Scientist: The site on Protein ApaG is mostly beta strand, where backbone groups that need hydrogen bonds lie among both greasy and charged side chains. How does a 75-residue minibinder satisfy such a mixed surface?

The target sequence is: MVTTITDGVRVSVETIYQPEYSNPANDHFMFAYKINIENTSAYAVQLLSRHWLIFDSNGVKREVEGEGVVGQQPVIEPGSSHEYVSGCNLKTDIGTMKGEYQMVRLLDNAQFDVIIPEFHLVAPYRMN

The starting binder is: NNNKKLKLKTMTVEYPSDRPLTATELVKVARQAVLDKLGLGDDANPDLAAVALQTKKGYDFQIFYFIDPADDPDR

Colleague: It pairs its second strand with the target's strand from Val85 to Asn89, and its first helix and third strand add side-chain contacts. Every binding outcome here is computed from structures that are themselves predicted, so nothing is measured.

Scientist: Were the binder to carry V51E, how would it fare relative to the start?

Colleague: Likely far better. On the binder's second strand, Val51 rests against the target's Val70 and Tyr84. Glu51 still touches Tyr84, and adds a salt bridge to the target's Arg50 and a hydrogen bond to the Val70 backbone. The binder's Leu53 also reaches the target's His82. The carboxylate seems to engage polar partners that valine cannot. V51E is carried forward.

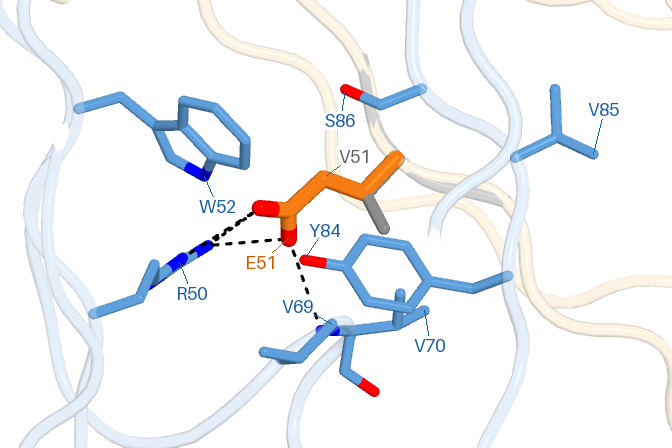
V51E, with the old side chain gray, the new one orange and target residues blue, including Arg50, Val70 and Tyr84. Here and below, any dashes link polar atoms that lie close in one sampled model; the text counts only contacts that most of the models share.

Scientist: Would the A52W variant outcompete the best design so far?

Colleague: No, it is predicted to lose heavily. The binder's Ala52, in the second strand, forms a main-chain hydrogen bond with the target's Val85. The tryptophan variant cannot be placed reliably, so its contacts are unknown. Perhaps the bulky indole keeps the two strands from pairing.

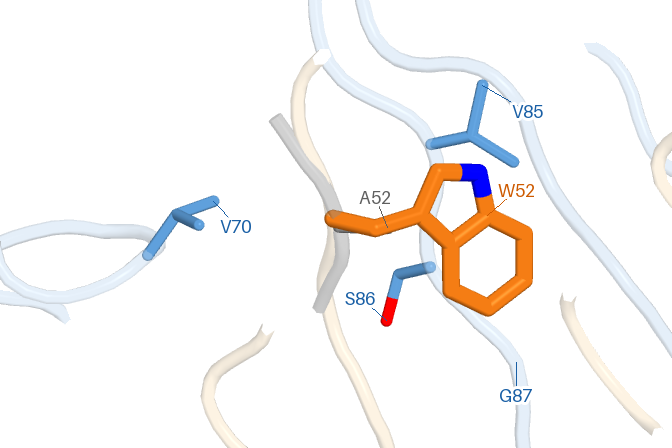
A52W beside the target's Val85, Ser86 and Gly87.

Scientist: Is the binder improved by F64E?

Colleague: It appears not; predicted binding worsens sharply. Phe64, on the binder's third strand, lies against the target's Val64, and with glutamate no trustworthy arrangement emerges. Replacing a ring with a charge beside a nonpolar side chain is presumably costly.

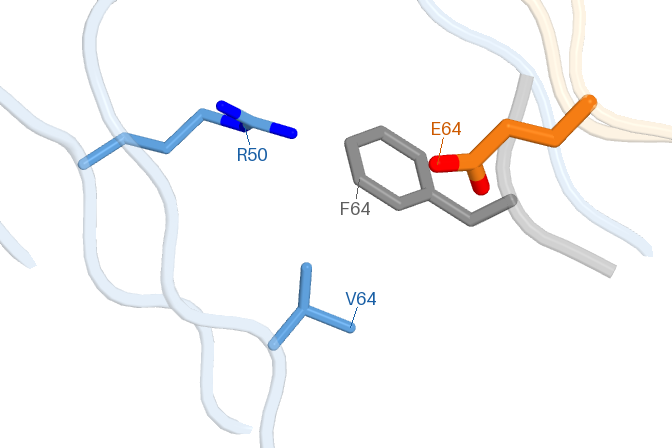
F64E near the target's Arg50 and Val64.

Scientist: Following L53Y, how does the binder compare with the best design so far?

Colleague: It is expected to bind worse. Leu53, on the binder's second strand, nestles among the target's Val70, Gln72 and His82. Tyrosine keeps His82 but trades the other two for the target's Tyr84. The branched leucine may fit this spot better than a long, flat ring.

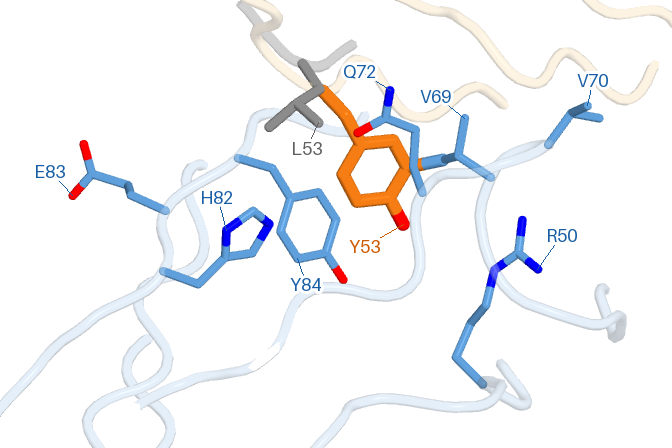
L53Y among the target's Val70, Gln72, His82 and Tyr84.

Scientist: Would you rate E51R as positive, negative or null for affinity?

Colleague: Strongly negative, by prediction. The binder's Glu51 bridges to the target's Arg50, bonds to the Val70 backbone and touches Tyr84, whereas the arginine variant has no dependable binding geometry. It would put one positive charge near another, which suggests that charge matters here, beyond side-chain length. Glutamate stays.

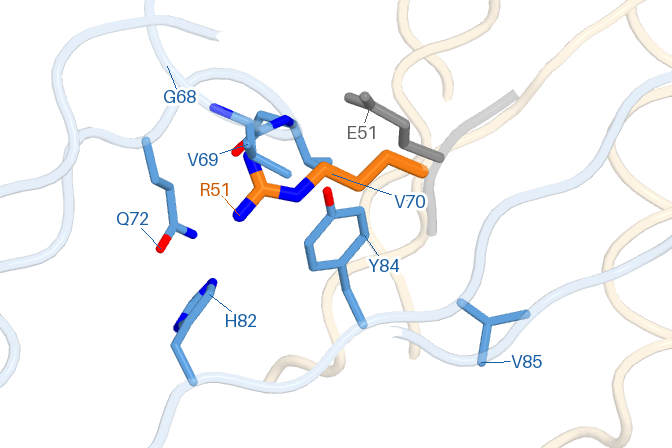
E51R laid onto the earlier design's pose, with the target's Val70, Gln72 and Tyr84.

Scientist: Were the binder to carry A50F, how would it fare?

Colleague: Likely better than the best design so far. Ala50, on the binder's second strand, makes backbone hydrogen bonds to the target's Ser86 and Gly87. Phenylalanine keeps them and lays its ring over both residues, while the binder's Ala49 picks up contact with the target's Cys88. Glycine has no side chain, so it plausibly leaves room for a ring. A50F joins V51E.

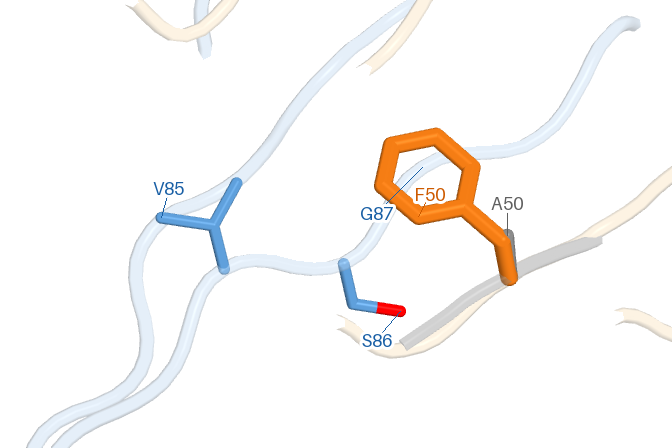
A50F with the target's Val85, Ser86 and Gly87.

Scientist: Would the T24K variant outcompete that design?

Colleague: Plausibly not; they look evenly matched. Thr24, on the binder's first helix, hydrogen-bonds to the target's Gln18 and touches Tyr21. Lysine keeps Tyr21 but exchanges the bond for a salt bridge with the target's Glu20. One polar contact seems to offset the other, and threonine stays.

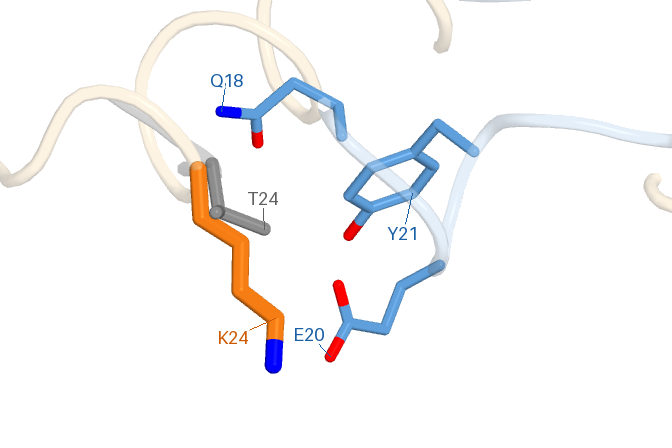
T24K near the target's Gln18, Glu20 and Tyr21.

Scientist: Is the binder improved by A23G?

Colleague: It appears not; predicted binding hardly changes. Ala23, on the same helix, only grazes the target's Gln18 and Ala32, as does glycine. The methyl group probably contributes little, and the edit is not kept.

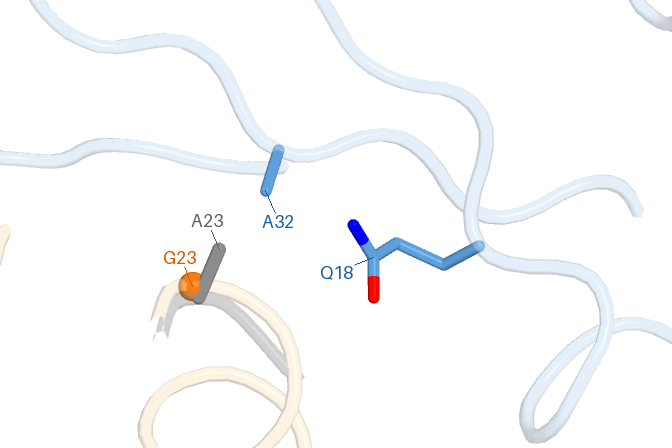
A23G with the target's Gln18 and Ala32.

Scientist: Following F64Y, how does the binder compare with the best design so far?

Colleague: It is predicted to bind comparably. The ring still meets the target's Val64, and the new hydroxyl hydrogen-bonds to the target's Arg50. However, the binder's Gln62 loses its own bond to Arg50, and the binder's Glu51 loses its bond to the target's Val70 backbone. Gain and losses may cancel, so Phe64 remains.

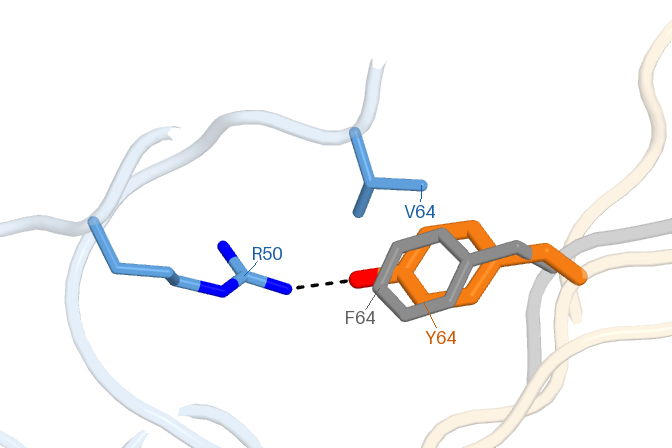
F64Y beside the target's Arg50 and Val64.

Scientist: Is V27E positive, negative or null for affinity?

Colleague: Negative, and by a large predicted margin. Val27, on the binder's first helix, sits among the target's Gln18, Tyr21 and Met30. Glutamate keeps the latter two but loses Gln18, and the binder's Arg31 comes away from Tyr21. The likely cost is a carboxylate partly shielded from water with no salt bridge to compensate.

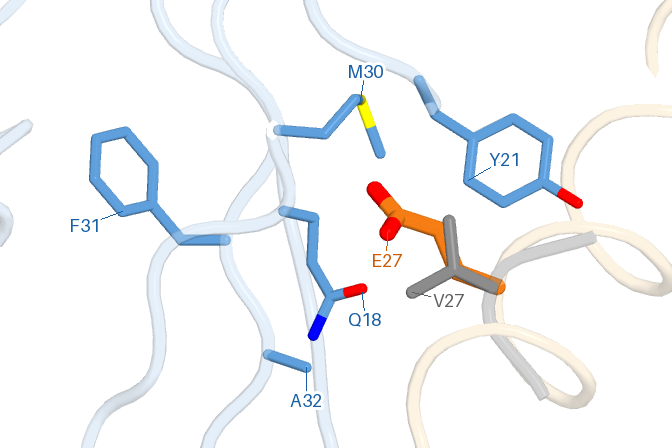
V27E among the target's Gln18, Tyr21 and Met30.

Scientist: How would a binder carrying L26F fare?

Colleague: Likely on par with the best design so far. Either side chain reaches from the first helix to the target's Val85. The binder's Thr24 gains a backbone hydrogen bond to the target's Gln18, and the binder's Glu51 swaps its bond to the target's Val70 backbone for one to Trp52. These shifts bring no evident advantage, and leucine is retained.

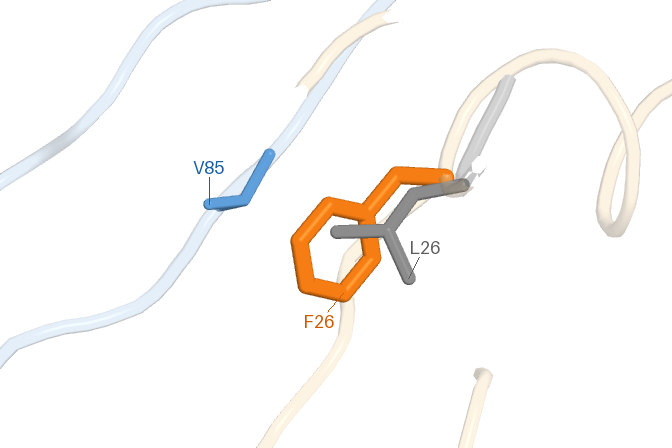
L26F next to the target's Val85.

Scientist: Would the Y15F variant outcompete the best design so far?

Colleague: Plausibly not; the predictions are about level. Position 15 is on the binder's first strand, where neither ring makes lasting contact with the target, so the interface presumably does not miss the hydroxyl. Tyrosine stays.

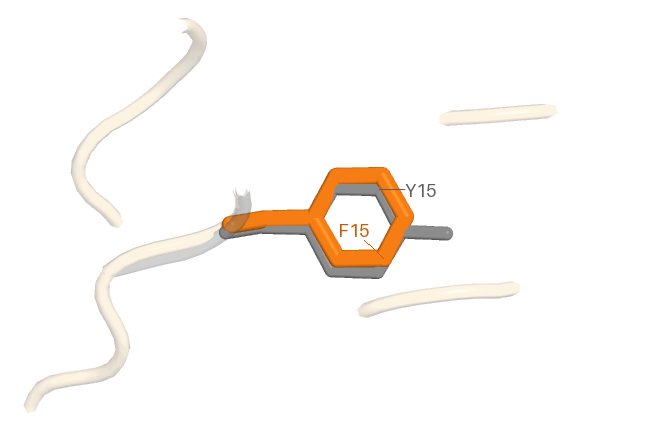
Y15F, with no target residue close enough to be drawn.

Scientist: Does F64H improve the binder?

Colleague: It appears not; modelled binding is about the same. Histidine preserves phenylalanine's contact with the target's Val64 and adds a hydrogen bond to Arg50, while the binder's Glu51 loses its bond to the target's Val70 backbone. Taken with tyrosine and glutamate, this suggests that a ring is what counts here. Phe64 is kept.

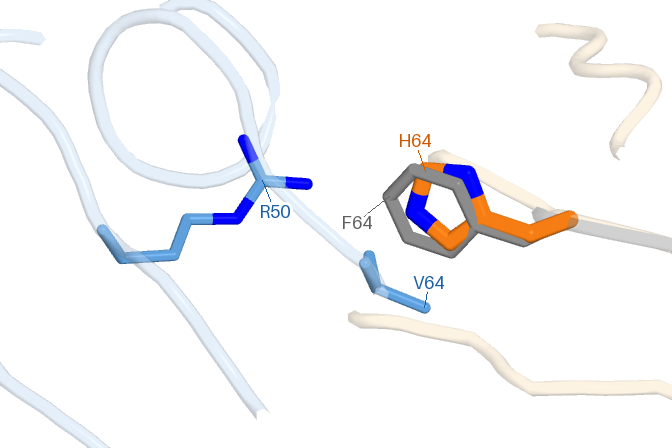
F64H with the target's Arg50 and Val64.

Scientist: Following Q62E, how does the binder compare with the best design so far?

Colleague: It is expected to bind comparably. Gln62, on the binder's third strand, hydrogen-bonds to the target's Arg50 and touches Val70. Glutamate keeps Val70 and turns the bond into a salt bridge. Since Arg50 already pairs with the binder's Glu51, a second acid may add little. Glutamine remains.

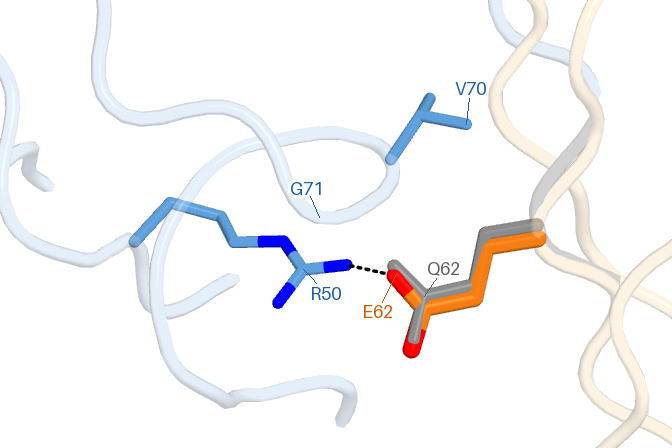
Q62E near the target's Arg50, Val70 and Gly71.

Scientist: How would you rate L48F for affinity: positive, negative or null?

Colleague: Null, by prediction. Leu48, on the binder's second strand, leans on the target's Met30 and makes backbone hydrogen bonds with Asn89. Phenylalanine does the same, so its extra bulk apparently finds nothing new, and it is not adopted.

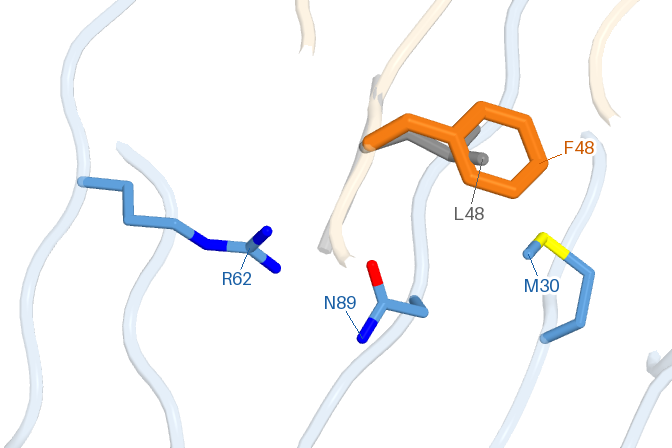
L48F among the target's Met30, Arg62 and Asn89.

Scientist: Were the binder to carry F66W, how would it fare?

Colleague: Likely better than the best design so far. Phe66, on the binder's third strand, lies along the target's Arg62. Tryptophan holds that contact and extends to the target's Val64. Aromatic faces suit arginine, and the broader indole probably helps by covering the valine too. F66W is carried forward with V51E and A50F.

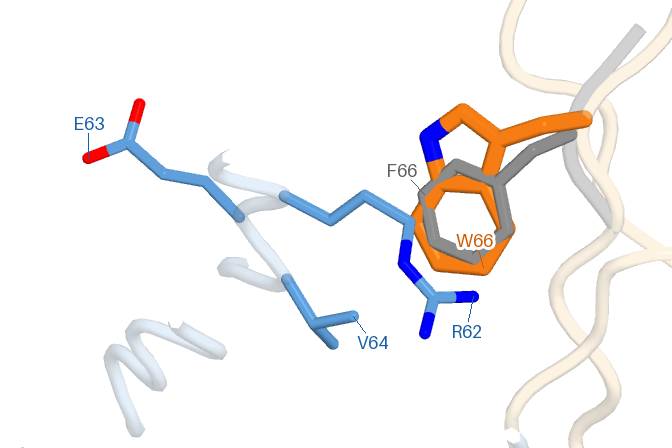
F66W beside the target's Arg62, Glu63 and Val64.

Scientist: Would the L48I variant outcompete that design?

Colleague: Plausibly not; they look evenly matched. Like leucine, isoleucine touches the target's Met30 and keeps the backbone bonds with Asn89. The exact shape of this nonpolar side chain seems to matter little, and Leu48 stays.

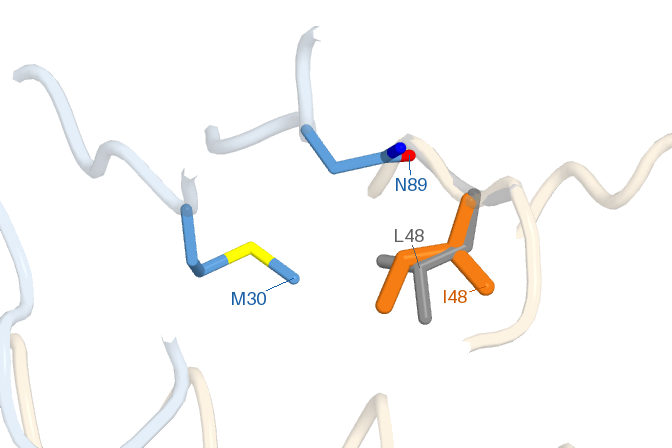
L48I with the target's Met30 and Asn89.

Scientist: Which design ranks highest overall?

Colleague: The A50F/V51E/F66W variant, which is predicted to bind far better than the start, with a confidently modelled interface.

Its sequence is: NNNKKLKLKTMTVEYPSDRPLTATELVKVARQAVLDKLGLGDDANPDLAFEALQTKKGYDFQIFYWIDPADDPDR

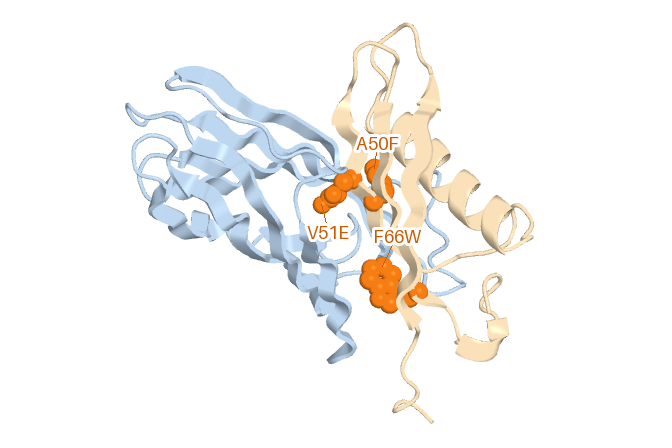
The whole final complex, with the target pale blue, the binder pale orange and the side chains of A50F/V51E/F66W as orange spheres.

Scientist: So what does this target want from a binder?

Colleague: The predictions favor a binder strand whose positions 48, 50 and 52 pair with the target's Asn89, Gly87 and Val85. Along it, they favor phenylalanine at 50 over the target's Ser86 and Gly87, glutamate at 51 facing Arg50, a small alanine at 52, and leucine at 53 beside Val70. Position 48 accepts leucine, isoleucine or phenylalanine.

On the binder's third strand, they favor a ring at 64 against the target's Val64 and tryptophan at 66 spanning Arg62 and Val64, with glutamine or glutamate at 62 meeting Arg50. On the helix, nonpolar valine at 27 suits the target's Tyr21 and Met30, while binder positions 23, 24 and 26 tolerate the edits tried.

They argue against arginine at binder position 51, great bulk at 52, tyrosine at 53 and glutamate at 27 or 64. Glutamate shows how much the surroundings matter: it is predicted to help greatly where it gives the target's Arg50 a charged partner, to add little as a second partner, and to hurt badly in place of the valine on the helix or the ring against the target's Val64.